# Editing a minibinder against a Smittium glutaredoxin-domain protein

A tyrosine just ahead of a cysteine-proline pair was the most distinctive residue of the site on the target, a glutaredoxin domain-containing protein from Smittium. The starting design, an 85-residue minibinder, held this ring between its second and fourth helices. All structures, and all judgments of whether an edit strengthened, weakened or preserved binding, came from computation rather than measurement.

Target sequence: MPIRQLIKSLIDKNKVFVFSKSYCPYSDRAKNTLSSLNIPFKSLELDTEQNGPEIQETLYQMTNQRTVPNIFINRQHIGGNDSLNDLVLQDKLKNML

Starting design: NLPPLSPAEEEKVLRAFSEYVVRLARRFGAENENSPEGKAIIRAAMKEAFREAGPEGARYISPDIFDRAYERVRREFRERRRRNQ

Predicted structure:
Amino acid sequence: MPIRQLIKSLIDKNKVFVFSKSYCPYSDRAKNTLSSLNIPFKSLELDTEQNGPEIQETLYQMTNQRTVPNIFINRQHIGGNDSLNDLVLQDKLKNML
Amino acid sequence: NLPPLSPAEEEKVLRAFSEYVVRLARRFGAENENSPEGKAIIRAAMKEAFREAGPEGARYISPDIFDRAYERVRREFRERRRRNQ
């Protein structure tokens, strides 16, 4: 499967999807935020995937964001941990679910 | 809301953080950055180094720094093995 199609499939099939890396505490924080709010999500650990570098580069081409966490909600690119926290603080996250 | 680091300041943070991660990972027994054990130890060392930086130091260790640090740490372990052969 082409990498762009894989990314779109993950985003389409999962209302909340987090591209992540297992060594990244910011990715952990984003996942913990979602869990603490009882929001279901799926994630992919790019550092453990053989095609992780290609996925990360394709995400950059699609979103202009190279870093993880790289978060999508309802097929919309949210951004990283700071962006997620901003939505929570503004009480906007529930409206997107 | 700290001002962004200059490129030179980022490089200093990256080097300091990476060097400390290498020391932690070696203390924890990492030898081969490609083995399952080495990878797990490096991941744990990355998170421990971040925790030890405390709130003040952690403000300067961005997500981009983690990606770049991971690669520097792996390179250092590879180079150390070449020197020990």

The tyrosine, target Y23, was surrounded by binder R43, M46 and K47 from helix 2 and F66, D67 and Y70 from helix 4. Beside it, target P25 and Y26 offered a largely nonpolar surface to binder F50 and F66. Each variant was made from the reference, the best design up to that point, and compared with it.

## P63S

Binder P63, in helix 4, rested against target Y26 and T67. With serine in its place, predicted binding was weaker. S63 made no lasting contact and the binder shifted, suggesting that the proline ring had helped seat this helix.

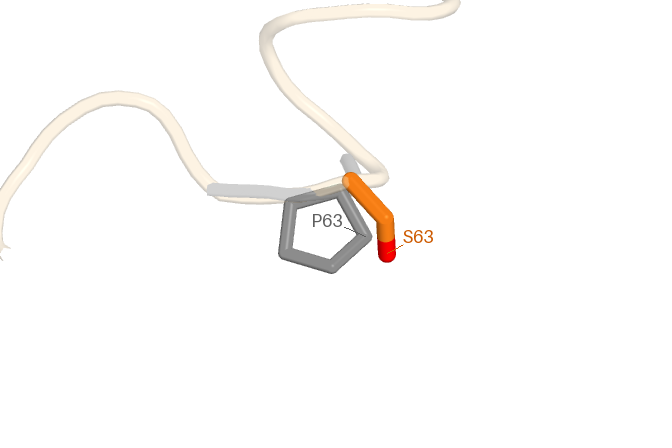
P63S, with the old binder laid onto the new pose, the old side chain gray and the new one orange; target residues, blue in close-ups, are too distant to appear. In every panel, a dashed line is a polar contact in that particular model; the text counts only contacts that most of the models share.

## A58R and D64E

Binder A58, in helix 3, grazed target Y26, and binder D64, in helix 4, grazed target T67. Changing them to arginine and glutamate was predicted to be very harmful. The binder could not be placed reliably, so no contacts showed which edit was responsible.

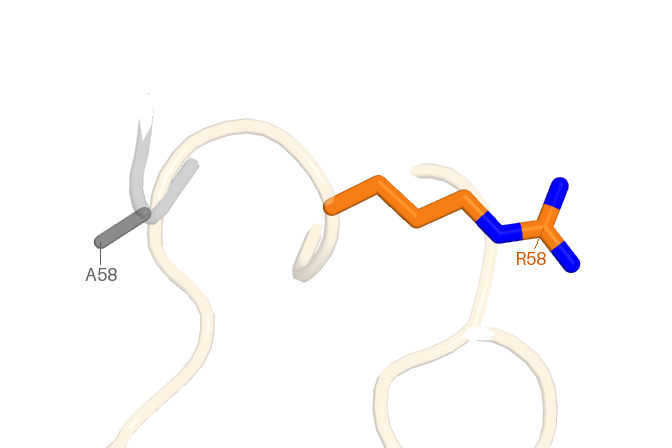
A58R, with the variant laid onto the earlier design's pose and no target residue near enough to draw.

## P63S and D64E

This variant combined serine in place of P63, which lay against target Y26 and T67, with glutamate in place of D64, at the edge of target T67. Predicted binding was stronger, and the variant became the reference, carrying both edits forward.

S63 now touched target T67 and hydrogen-bonded to the backbone of target V68, while E64 had no persistent contact. Since P63S alone had been unfavorable, the glutamate made the difference, apparently indirectly. Glutamate generally suits helices better than aspartate and may have helped position the serine.

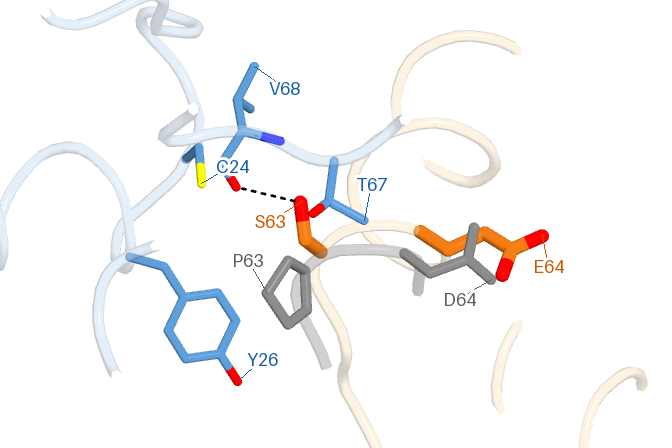
P63S and D64E, with target C24, Y26, T67 and V68.

## A58Y

Tyrosine replaced the small A58, which only brushed target Y26. Predicted binding was much weaker. Y58 made a backbone hydrogen bond to target Y26, which did not explain the loss; the large ring may have been hard to accommodate.

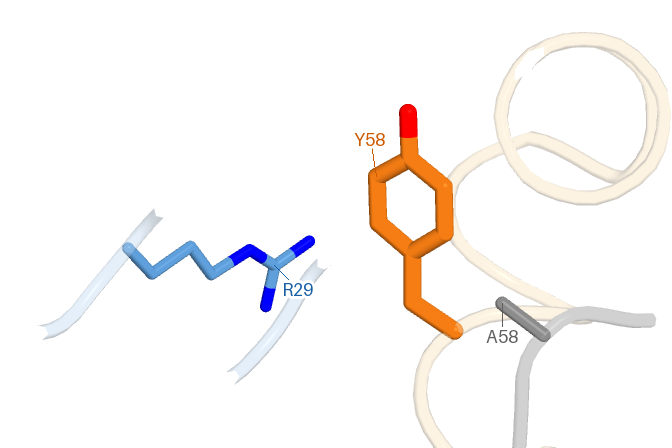
A58Y, with target R29.

## F50M

Binder F50, in helix 2, covered target P25 and Y26. Its replacement by methionine was predicted to be very harmful. M50 kept no stable contact, and the binder adopted a different pose. A flexible chain, although hydrophobic, probably could not reproduce the broad face that phenylalanine presented to the target's rings.

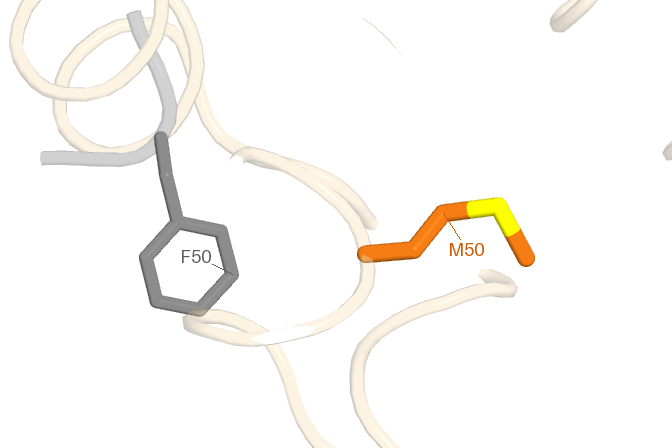
F50M, with the old binder laid onto the new pose and no target residue within drawing range.

## A58S

Serine added a hydroxyl to A58, on the fringe of target Y26. The result was weaker predicted binding. S58 stayed just as peripheral, and binder R43 gained a salt bridge with target D47, so the contacts did not account for the decline. Serine's lower helix propensity was one possible cause.

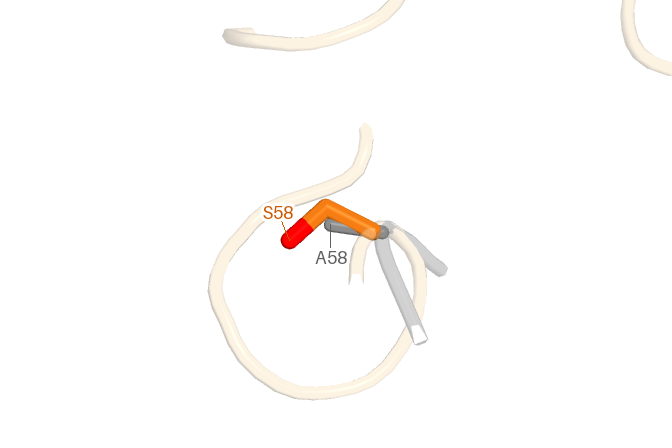
A58S, with no target residue close enough to draw.

## S63E and F66Y

Glutamate replaced S63, which met target T67 and the V68 backbone, and tyrosine replaced F66, which lay against target Y23, P25 and Y26. Together they made predicted binding far weaker. The binder sat differently, and neither new residue held a contact. Burying either a charge or an extra hydroxyl could have been costly, but the effects were not separated.

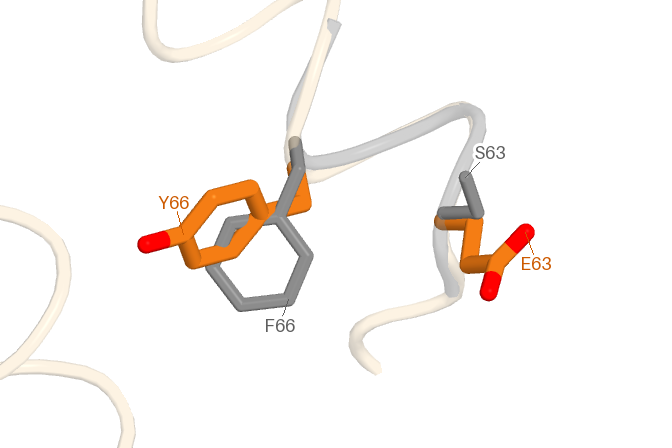
S63E and F66Y, with the old binder laid onto the new pose and no target residue near enough to show.

## F66L and D67G

F66, in contact with target Y23, P25 and Y26, became leucine. D67, which formed a salt bridge with target K21 and hydrogen bonds with target Y23 and Q56, became glycine. The pair was predicted to be harmless but no real gain, and the reference stayed.

In a shifted pose, L66 retained target P25 and Y26, while G67 only skimmed target Y23. Either the aspartate's polar contacts mattered little, or the leucine compensated for their loss.

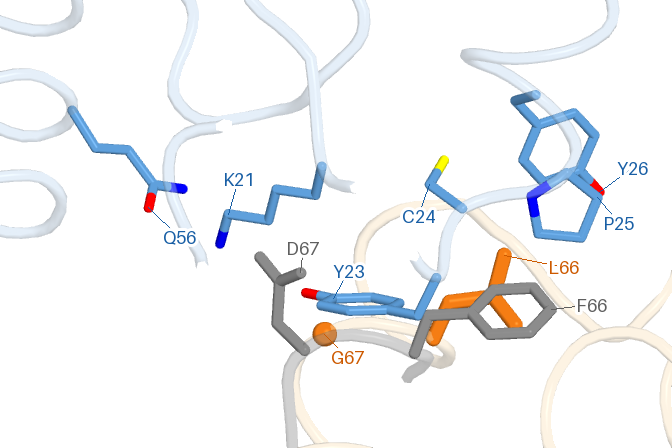
F66L and D67G, with target K21, Y23, C24, P25, Y26 and Q56.

## F50R and D67L

Arginine replaced F50 over target P25 and Y26, and leucine replaced D67, the partner of target K21, Y23 and Q56. Predicted binding was far weaker, and no dependable pose emerged. The edits put a charge at a nonpolar patch and a hydrocarbon among polar partners, and either mismatch might have sufficed.

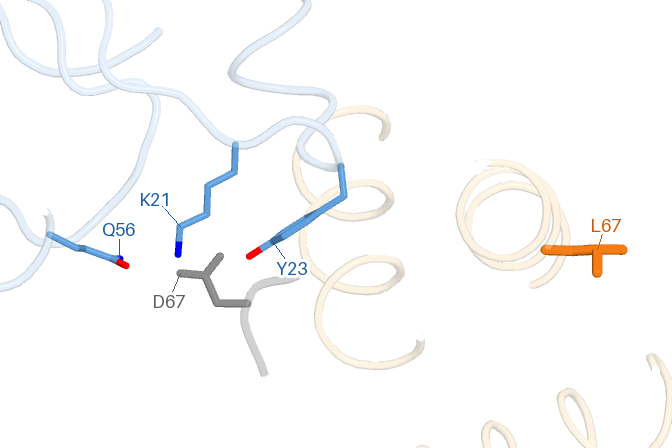
D67L, with the variant laid onto the earlier design's pose beside target K21, Y23 and Q56.

## K47N

Binder K47, in helix 2, ran along target Y23, hydrogen-bonded to the backbone of target S22 and formed a salt bridge with target D28. Asparagine here was predicted to be very harmful. N47 sustained none of these contacts, and the pose changed. The short, neutral amide probably lacked both the reach and the charge required.

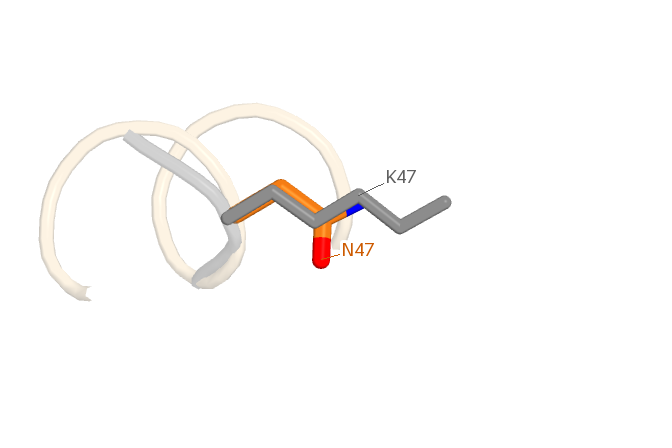
K47N, with the old binder laid onto the new pose and no target residue in drawing range.

## S62M

S62, a binder loop residue in marginal contact with target Y26, was changed to methionine. Predicted binding became much weaker. The binder's position was uncertain, leaving the cause open. The longer side chain may have crowded the interface, or the serine may have stabilized the start of helix 4.

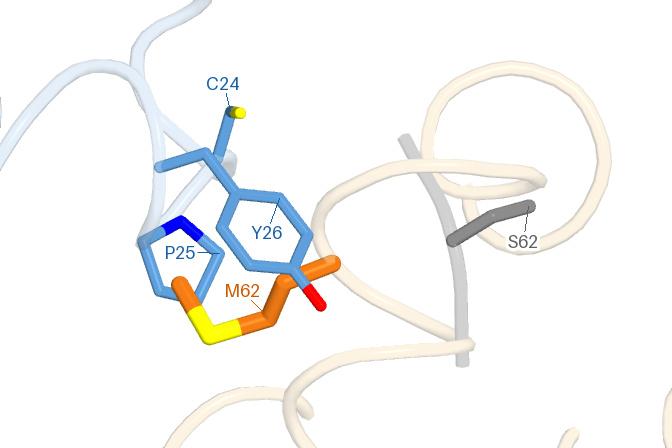
S62M, with the variant laid onto the earlier design's pose beside target C24, P25 and Y26.

## F50L

Leucine took the place of F50 against target P25 and Y26. This edit was predicted to be highly harmful and left no reliable pose. As with methionine, hydrophobicity alone seemed insufficient, pointing to a need for the size or flatness of the aromatic ring.

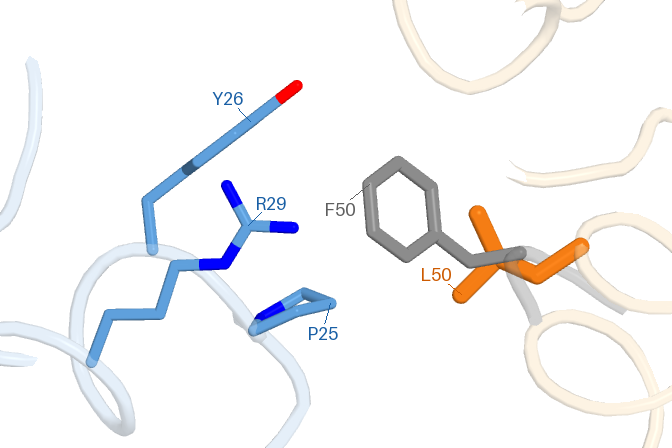
F50L, with the variant laid onto the earlier design's pose beside target P25, Y26 and R29.

## K47L and I61P

K47, which engaged target S22, Y23 and D28, became leucine, and loop residue I61, which made a backbone hydrogen bond to target Y26, became proline. Predicted binding was much weaker, and the complex could not be modelled with confidence. Leucine could not supply the salt bridge, and proline may have distorted the loop, but their shares of the loss were unknown.

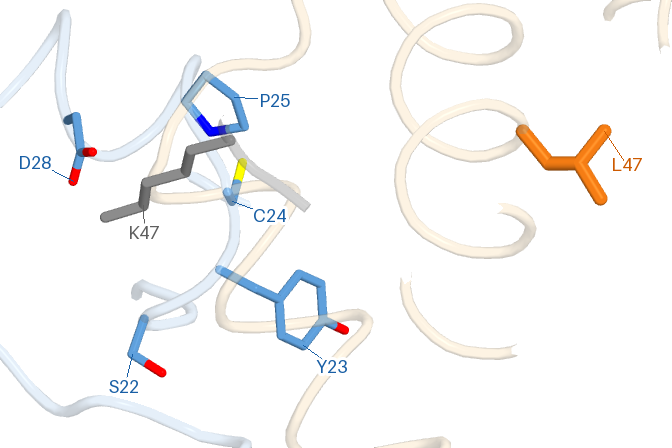
K47L, with the variant laid onto the earlier design's pose beside target S22, Y23, C24, P25 and D28.

## S63M

Methionine replaced S63, which touched target T67 and hydrogen-bonded to the backbone of target V68. Far weaker predicted binding followed, with no trustworthy placement of the binder. The edit removed the hydroxyl and probably added too much bulk so near the target's main chain.

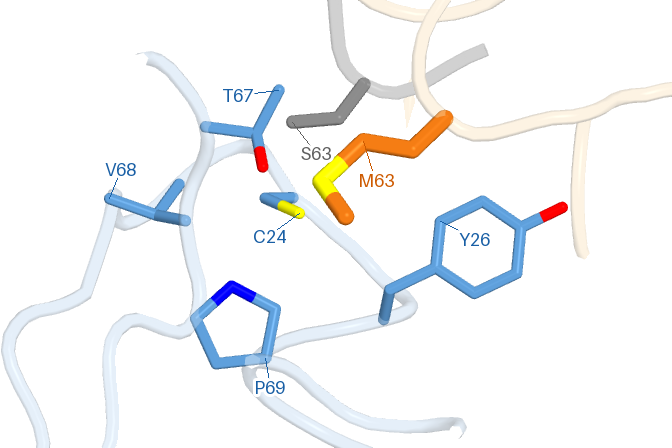
S63M, with target C24, Y26, T67, V68 and P69.

## F66L

F66, lying against target Y23, P25 and Y26, was changed to leucine with D67 left intact. The edit was predicted to be helpful, and it joined P63S and D64E in the new reference.

L66 gave up target Y23 but kept P25 and Y26. The smaller side chain may have let helix 4 settle more comfortably, as binder E64 now rested on target T67. The result also suggested that D67G had earlier cancelled the leucine's benefit.

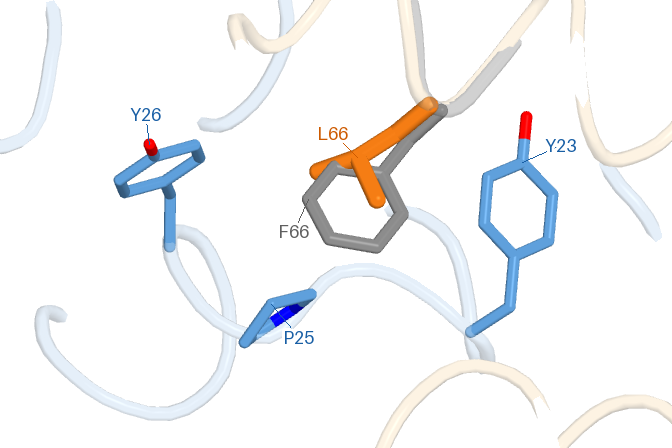
F66L, with target Y23, P25 and Y26.

## E64R and L66N

Arginine replaced E64, next to target T67, and asparagine replaced L66, on target P25 and Y26. The combination was predicted to be very harmful. R64 had no consistent partner, and N66 only brushed target Y23, C24 and P25. Lost hydrophobic packing was a plausible cause, although the charge reversal could also have contributed.

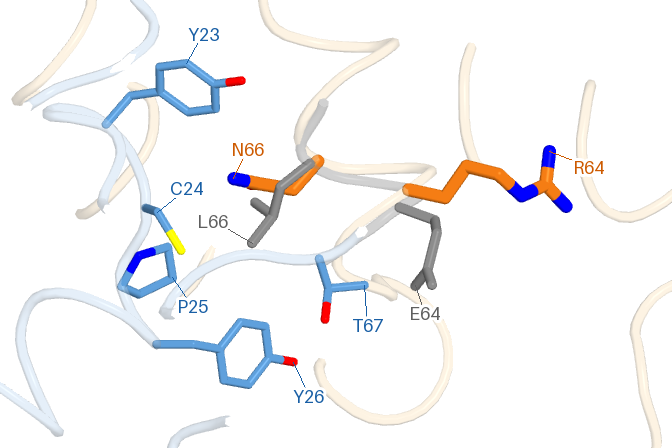
L66N and E64R, with target Y23, C24, P25, Y26 and T67.

## E64T and L66F

E64, against target T67, became threonine, while L66, against target P25 and Y26, reverted to phenylalanine. Predicted binding was far weaker.

T64 scarcely reached target T67, and F66 regained target Y23. Binder F50 added a contact with target R29, and binder D67 a hydrogen bond to target Q56, gains that did not explain the outcome. Phenylalanine alone had been only moderately inferior to leucine, so threonine, a branched residue less suited to helices, probably added to the loss.

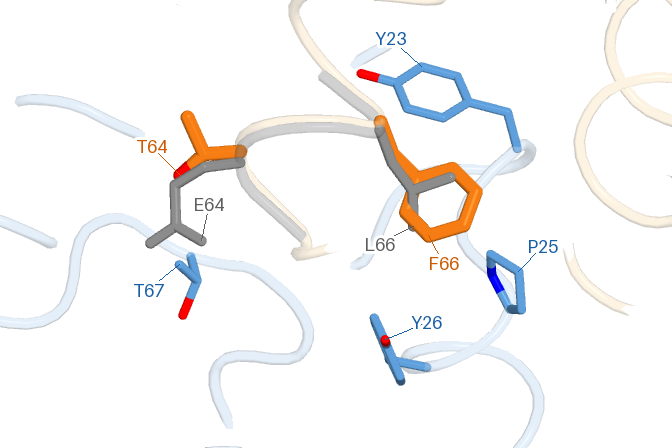
L66F and E64T, with target Y23, P25, Y26 and T67.

## F50L and D67T

Leucine replaced F50 at target P25 and Y26, and threonine replaced D67, which paired with target K21 and hydrogen-bonded to target Y23. These edits were predicted to be very harmful, and no pose was credible. F50L had behaved similarly alone, so little could be inferred about the threonine.

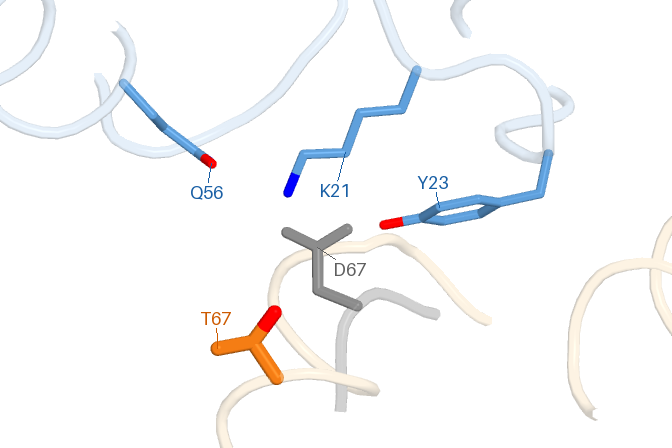
D67T, with target K21, Y23 and Q56.

## F50L and E64H

F50, over target P25 and Y26, again became leucine, this time with histidine replacing E64 beside target T67. Predicted binding was much weaker, and the binder's placement was unresolved. Losing the phenylalanine ring was probably enough, masking any effect of the histidine.

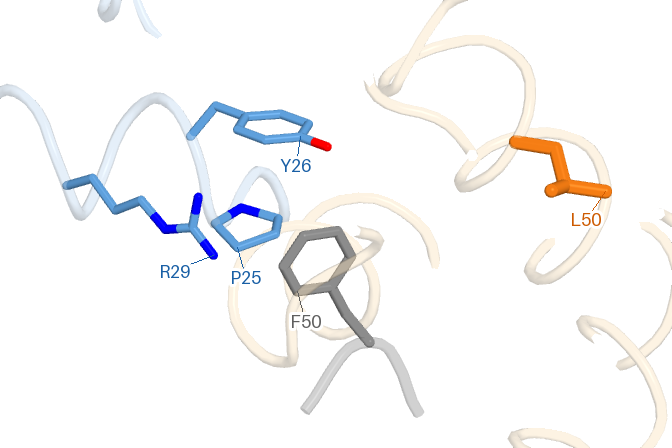
F50L, with this variant laid onto the earlier design's pose next to target P25, Y26 and R29.

## The design with P63S, D64E and F66L

The best design overall carried P63S, D64E and F66L, all in helix 4. Its predicted binding was far stronger than that of the starting design, and its interface was modelled with confidence.

Final design: NLPPLSPAEEEKVLRAFSEYVVRLARRFGAENENSPEGKAIIRAAMKEAFREAGPEGARYISSEILDRAYERVRREFRERRRRNQ

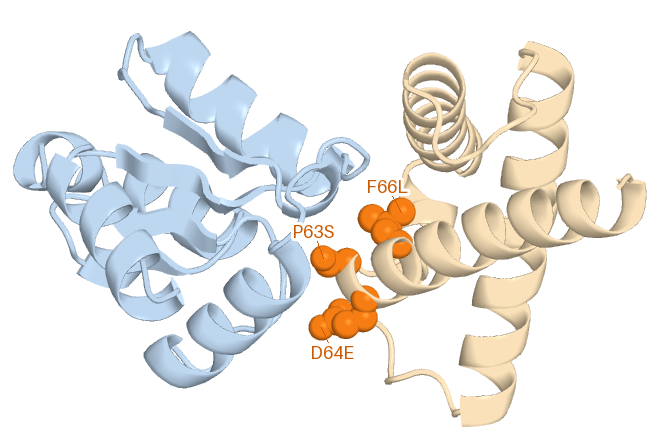
The whole final complex, with the target pale blue, the binder pale orange and the side chains that differ from the start as orange spheres.

## What the predictions favored

The predictions favored covering target P25 and Y26 with hydrophobic side chains of particular shapes: phenylalanine at binder position 50 and leucine at 66. The same phenylalanine-to-leucine edit was predicted to be helpful at 66 and very harmful at 50, so local fit appeared to matter more than residue class.

Around that patch, they favored matched polar partners. Binder K47 reached target D28 and the S22 backbone, and the small S63 reached the backbone of target V68, an advantage seen only with glutamate at binder position 64. Binder D67 paired with target K21 and seemed useful, though not indispensable. Binder R43, M46 and Y70 enclosed target Y23, and I61 made a backbone hydrogen bond to target Y26, but their individual contributions were not tested.

The edits to avoid, by these predictions, were those that removed the ring at binder position 50 or the lysine at 47, or placed long side chains at 63. Polar residues at 66 also fared poorly, though only tried alongside other edits. Light contact did not mean freedom to change: at binder positions 58 and 62, the small original alanine and serine were favored over every replacement tried.